# Fitting an antibody to a chemoreceptor zinc-binding domain

The surface this antibody Fv covers is mostly helical, with a short loop at one edge and a mix of oily and charged side chains. It belongs to a chemoreceptor zinc-binding domain-containing protein from Cytophagales. Every structure and binding effect described here is computed, not measured.

Target sequence: MNSQELKQDFESARIRHVHFKSRLRSFLFGNGGDEELLRDPELCSLGQWITSQLRGSGPYAHLPEARRFDQEHVRMHREASRLIDLYQAGRADEALTGFGPLQELADEMVGLLQTMEAKLRTEA

Starting antibody: VH: QVQLQQSGPRLVRPSQTLSLTCAISGDSVSNRAVFWSWIRQSPSRGLEWLGRTYYRSSWNNDYAVSVKSRITVNPDTSRNQFTLQLNSVTPEDTALYYCARLSIDTVAFDIWGQGTLVTVSS VL: QSALTQPASVSGSPGQSITISCTGTSSNPLLGVFVSWYQQHPDKAPKVLLYEVKERLSGVSSRFSGSKSGNTASLTISGLQAEDQADYHCSSLASNKSMVFGGGTKLTVL

Numbering runs sequentially along each chain. Antibody residues are marked heavy-chain or light-chain, and unmarked residues are the target's. Each variant is built on and compared with the baseline, the best design so far.

## Variant 1

Heavy-chain N60 grazes N31, heavy-chain V107 rests on F29, and light-chain L93 meets F29 and L96. What comes of heavy-chain N60→K and V107→I with light-chain L93→W?

The result is a predicted gain, and all three swaps enter the baseline. Heavy-chain I107 and light-chain W93 keep the same partners, while heavy-chain K60 has no lasting contact. Larger hydrophobic side chains may enclose F29 better, though no single swap can be credited.

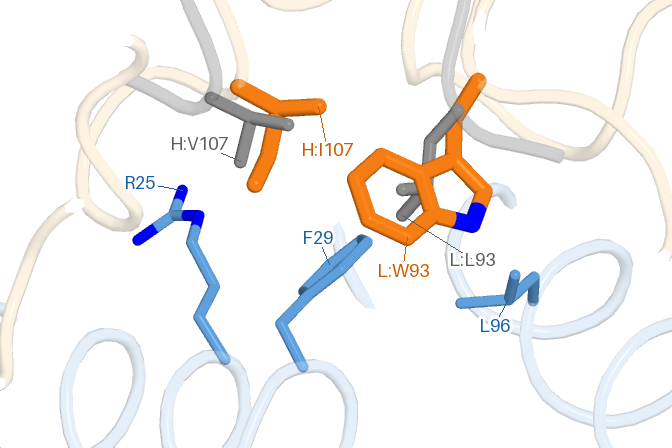
Light-chain L93→W and heavy-chain V107→I beside R25, F29 and L96, with old side chains gray, new ones orange and target residues blue. These views use one predicted model apiece and draw its polar contacts as dashes; a bond that most other predictions lack is treated as absent in the text.

## Variant 2

Heavy-chain S58 lies clear of the target, light-chain L31 touches D93 and L96, and light-chain E52 forms a salt bridge with R25. How does heavy-chain S58→Q fare with light-chain L31→K and E52→W?

They bring a predicted loss. The antibody docks differently, with light-chain W52 against T115 and K119 and the other two new residues unengaged. Removing a charge pair and a hydrophobic contact probably undermines the original placement.

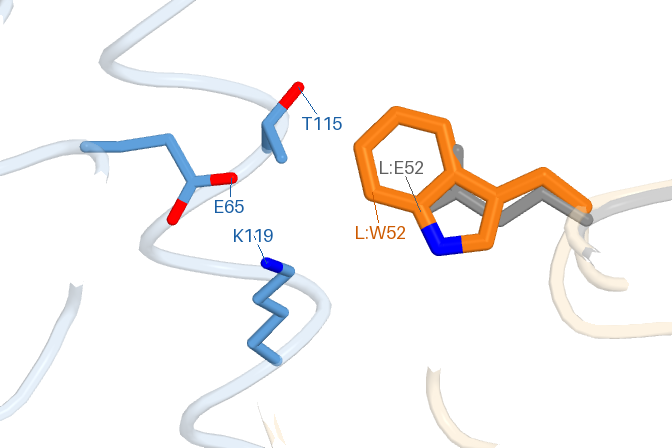
Light-chain E52→W near E65, T115 and K119, with the old binder overlaid on the new pose.

## Variant 3

Heavy-chain F35 contacts F29, heavy-chain I104 contacts R25 and F29, and light-chain S95 hydrogen-bonds to D93. What follows from heavy-chain F35→W and I104→T plus light-chain S95→R?

A large predicted loss follows, and the antibody cannot be placed reliably. A bulkier ring and a smaller, polar threonine may spoil the fit around F29, but the arginine could also contribute.

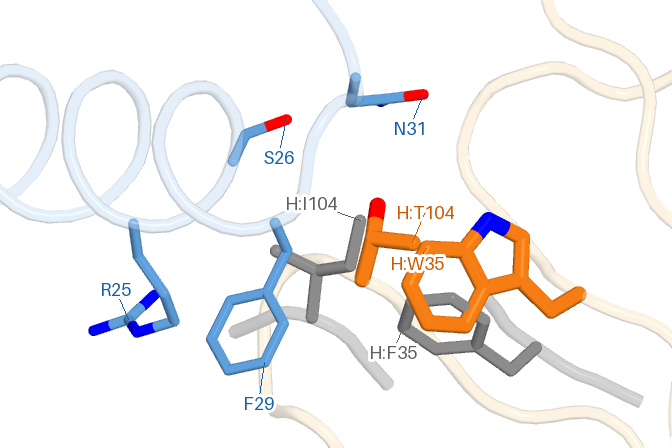
Heavy-chain I104→T and F35→W with R25, S26, F29 and N31.

## Variant 4

Light-chain W93 lies against F29 and L96. What does light-chain W93→E do alone?

This one swap causes a large predicted loss, leaving no dependable binding geometry. Glutamate probably fails because it removes a broad nonpolar surface and puts a charge beside oily residues that cannot compensate for its lost water.

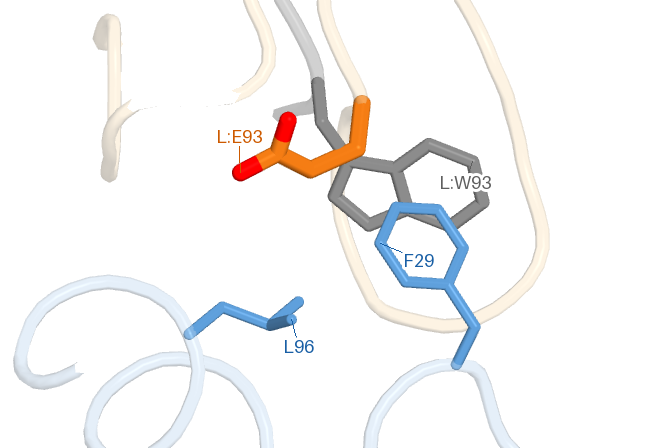
Light-chain W93→E beside F29 and L96.

## Variant 5

Light-chain V33 touches F99, light-chain E52 pairs with R25, and light-chain S95 bonds to D93. What happens with light-chain V33→D, E52→Q and S95→R?

The predicted loss is large, and the new contacts are too uncertain to read. Plausible causes include a charge beside the F99 ring and a neutral glutamine that cannot keep the salt bridge.

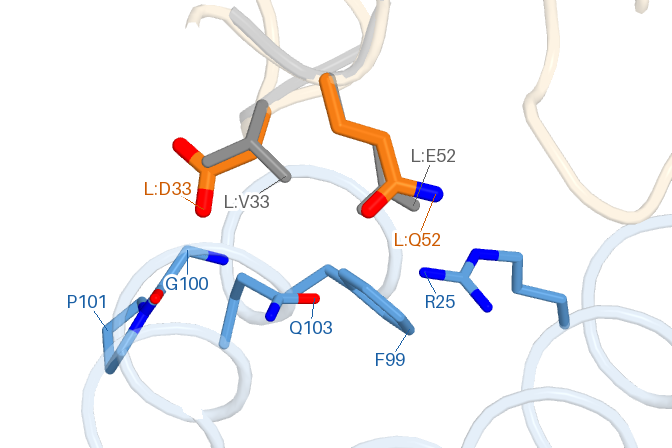
Light-chain E52→Q and V33→D overlaid on the earlier pose, near R25, F99, G100, P101 and Q103.

## Variant 6

Light-chain K54 forms a salt bridge with D107, light-chain W93 covers F29 and L96, and light-chain S95 bonds to D93. Where do light-chain K54→Y, W93→I and S95→R lead?

They lead to a large predicted loss, with no trustworthy placement. Tyrosine lacks lysine's charge, isoleucine covers less surface than tryptophan, and arginine needs more room than serine, so any of them could be responsible.

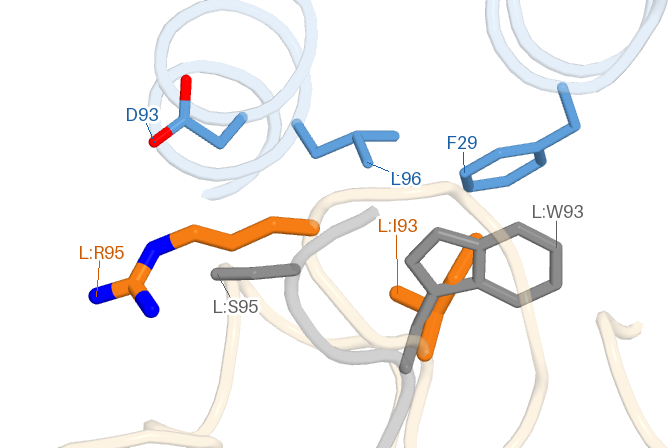
Light-chain W93→I and S95→R with F29, D93 and L96.

## Variant 7

Heavy-chain R56 lies along G30 and N31, light-chain G32 skims L96 and T97, and light-chain V33 meets F99. What is the effect of heavy-chain R56→K with light-chain G32→L and V33→Y?

The variant shows a predicted loss. The antibody shifts, with light-chain Y33 reaching T97 and G100, heavy-chain K56 keeping only N31, and light-chain L32 unengaged. Light-chain L31 and W93 both leave L96, which may outweigh the added contacts.

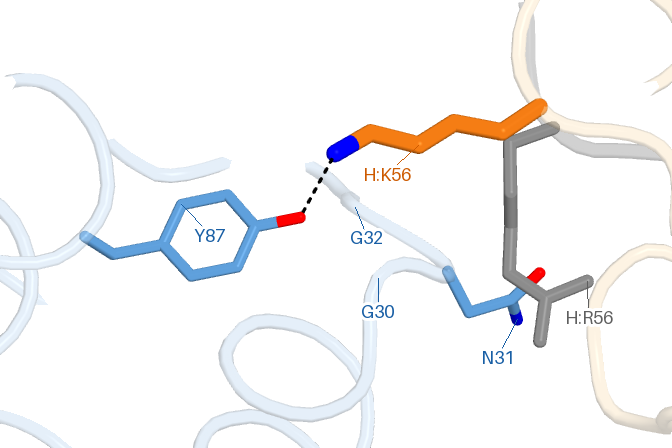
Heavy-chain R56→K near G30, N31, G32 and Y87, with the old binder overlaid on the new pose.

## Variant 8

Heavy-chain D105 grazes S22 and R25, light-chain L31 rests on D93 and L96, and light-chain G32 skims L96 and T97. How do heavy-chain D105→N and light-chain L31→I and G32→A perform?

Together they give a predicted loss. Light-chain I31 contacts T97 instead of D93 and L96, while the other two positions remain marginal. Isoleucine branches closer to the backbone than leucine, and that shape may cost it the reach to L96.

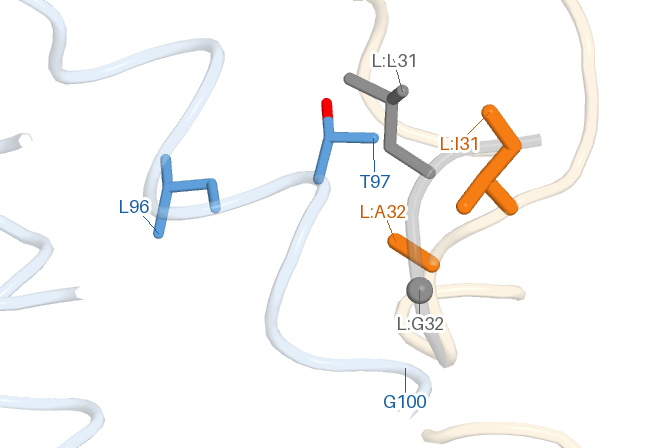
Light-chain L31→I and G32→A near L96, T97 and G100, with the old binder overlaid on the new pose.

## Variant 9

Heavy-chain D105 brushes S22 and R25, light-chain L31 meets D93 and L96, and light-chain W93 meets F29 and L96. What about heavy-chain D105→E with light-chain L31→F and W93→L?

Here the predicted loss is large, and no credible complex emerges. The starting design accommodates leucine at light-chain 93, so the trouble may lie in reshaping two neighbours of L96 at once.

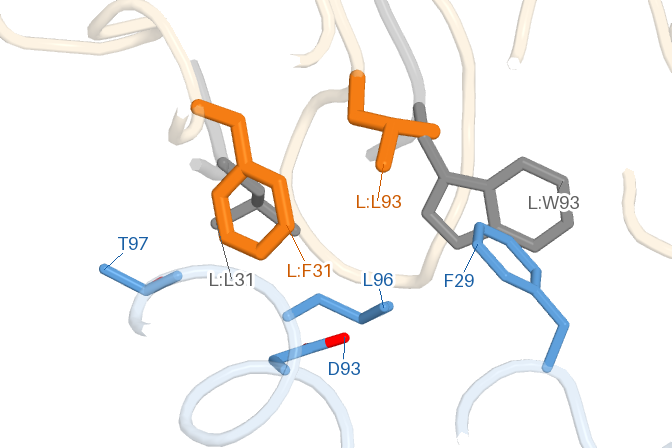
Light-chain L31→F and W93→L with F29, D93, L96 and T97.

## Variant 10

Heavy-chain F35 touches F29, light-chain F34 spans F29, L96 and F99, and light-chain W93 covers F29 and L96. What results from heavy-chain F35→M with light-chain F34→T and W93→P?

A large predicted loss results, with the antibody's position unresolved. Removing three aromatic rings probably dismantles the pocket for F29, and proline may also distort its loop.

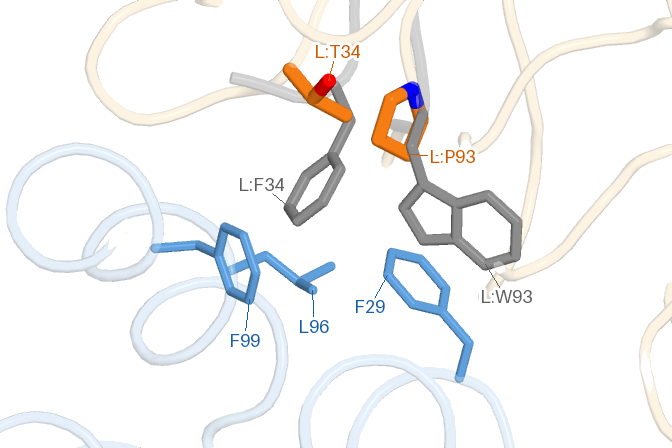
Light-chain F34→T and W93→P overlaid on the earlier pose, beside F29, L96 and F99.

## Variant 11

Light-chain N96 makes only glancing contact with D93. What does light-chain N96→V change?

It yields a predicted gain and joins the baseline. The valine nestles against the target's A92 and L96, and a backbone hydrogen bond links it to D93. A compact nonpolar side chain likely suits this hydrophobic edge better than an amide.

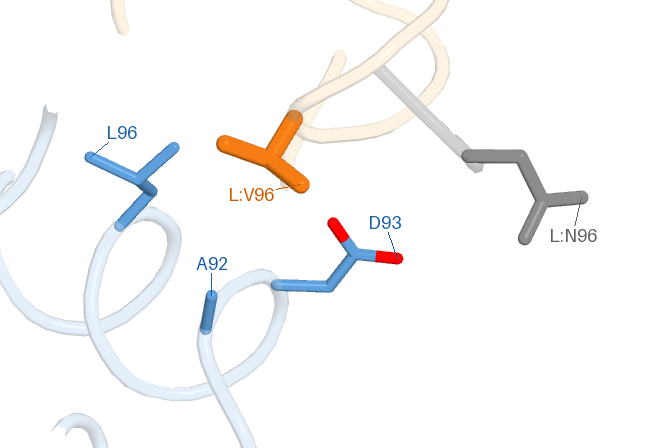
Light-chain N96→V near A92, D93 and L96, with the old binder overlaid on the new pose.

## Variant 12

Heavy-chain R32 now has a backbone hydrogen bond with N31, light-chain P29 sits against T97, and light-chain S95 grazes D93. How does heavy-chain R32→N do alongside light-chain P29→L and S95→Y?

The combination suffers a large predicted loss. The backbone bond survives, light-chain L29 loosens from T97, and light-chain Y95 only brushes D93. These modest contact changes do not explain so large an effect.

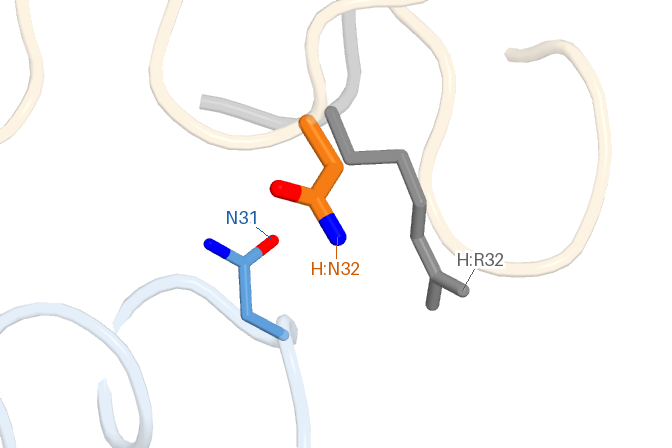
Heavy-chain R32→N beside N31.

## Variant 13

Heavy-chain D105 shares a backbone hydrogen bond with R25. What does heavy-chain D105→E do by itself?

Predicted binding is essentially unchanged, so the baseline keeps aspartate. Glutamate makes the same bond, and its extra length apparently adds nothing here.

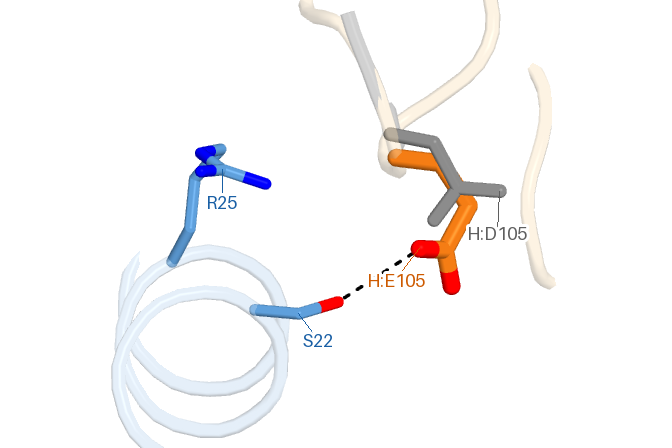
Heavy-chain D105→E with S22 and R25.

## Variant 14

Heavy-chain D105 has its backbone bond with R25, while heavy-chain L102 and light-chain G32 lack lasting target contacts. What comes of heavy-chain L102→V and D105→E with light-chain G32→L?

A predicted gain carries all three into the baseline. Heavy-chain E105 now forms a salt bridge with R25 and a hydrogen bond to S22, and the other two remain off the target. Since glutamate alone makes no clear difference, one or both companions may help by adjusting the loops.

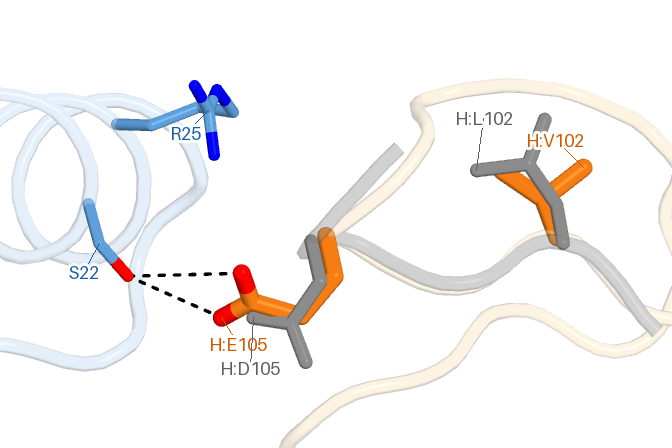
Heavy-chain D105→E and L102→V with S22 and R25.

## Variant 15

Light-chain L30 leans on L96. How does light-chain L30→Y turn out?

It produces a large predicted loss. Tyrosine touches D93, L96 and T97, while heavy-chain R56 no longer rests against N31. The ring may nudge the antibody out of position, though the contacts alone do not account for the size of the loss.

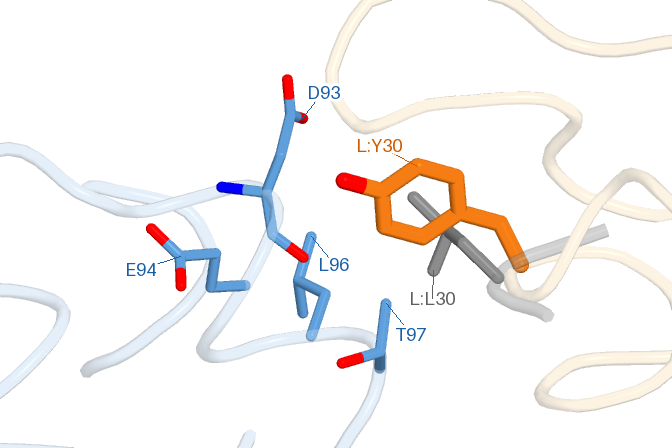
Light-chain L30→Y among D93, E94, L96 and T97.

## What this target wants

Variant 14 is the best design overall, a large predicted gain over the start, with an interface modelled at moderate confidence. It carries heavy-chain N60→K, L102→V, D105→E and V107→I, and light-chain G32→L, L93→W and N96→V.

Final antibody: VH: QVQLQQSGPRLVRPSQTLSLTCAISGDSVSNRAVFWSWIRQSPSRGLEWLGRTYYRSSWKNDYAVSVKSRITVNPDTSRNQFTLQLNSVTPEDTALYYCARVSIETIAFDIWGQGTLVTVSS VL: QSALTQPASVSGSPGQSITISCTGTSSNPLLLVFVSWYQQHPDKAPKVLLYEVKERLSGVSSRFSGSKSGNTASLTISGLQAEDQADYHCSSWASVKSMVFGGGTKLTVL

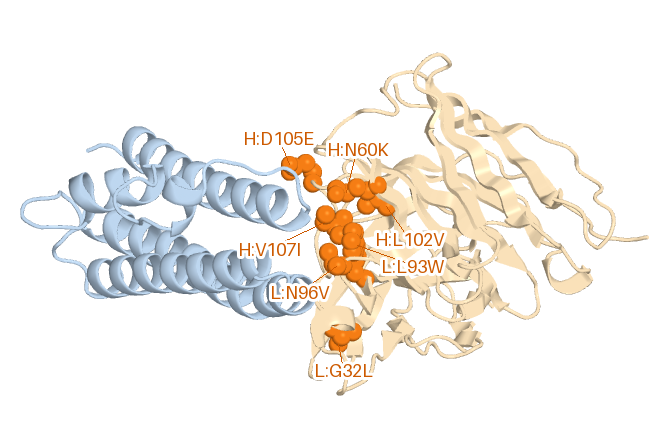
The final complex, with the target pale blue, the antibody pale orange and side chains that differ from the start as orange spheres.

The predictions favor an aromatic and aliphatic enclosure for F29, built from heavy-chain F35, I104 and I107 and light-chain F34 and W93. Beside it, L96 and F99 suit nonpolar cover from light-chain L30, V33, F34 and V96. Single swaps support tryptophan over glutamate at light-chain 93, valine over asparagine at light-chain 96, and leucine over tyrosine at light-chain 30.

At the rim, the favored design offers R25 two acidic partners, light-chain E52 and heavy-chain E105, although the latter forms its salt bridge only with accompanying swaps. Heavy-chain R32 and R56 hold the loop at N31 through hydrogen bonds.

The predictions argue against charge in the hydrophobic centre, stripping away its aromatic rings, and giving up the acid at light-chain 52. Bulky residues at light-chain 95 and replacements for light-chain L31 also appear only in predicted losses, but always with other swaps, so their individual costs remain uncertain.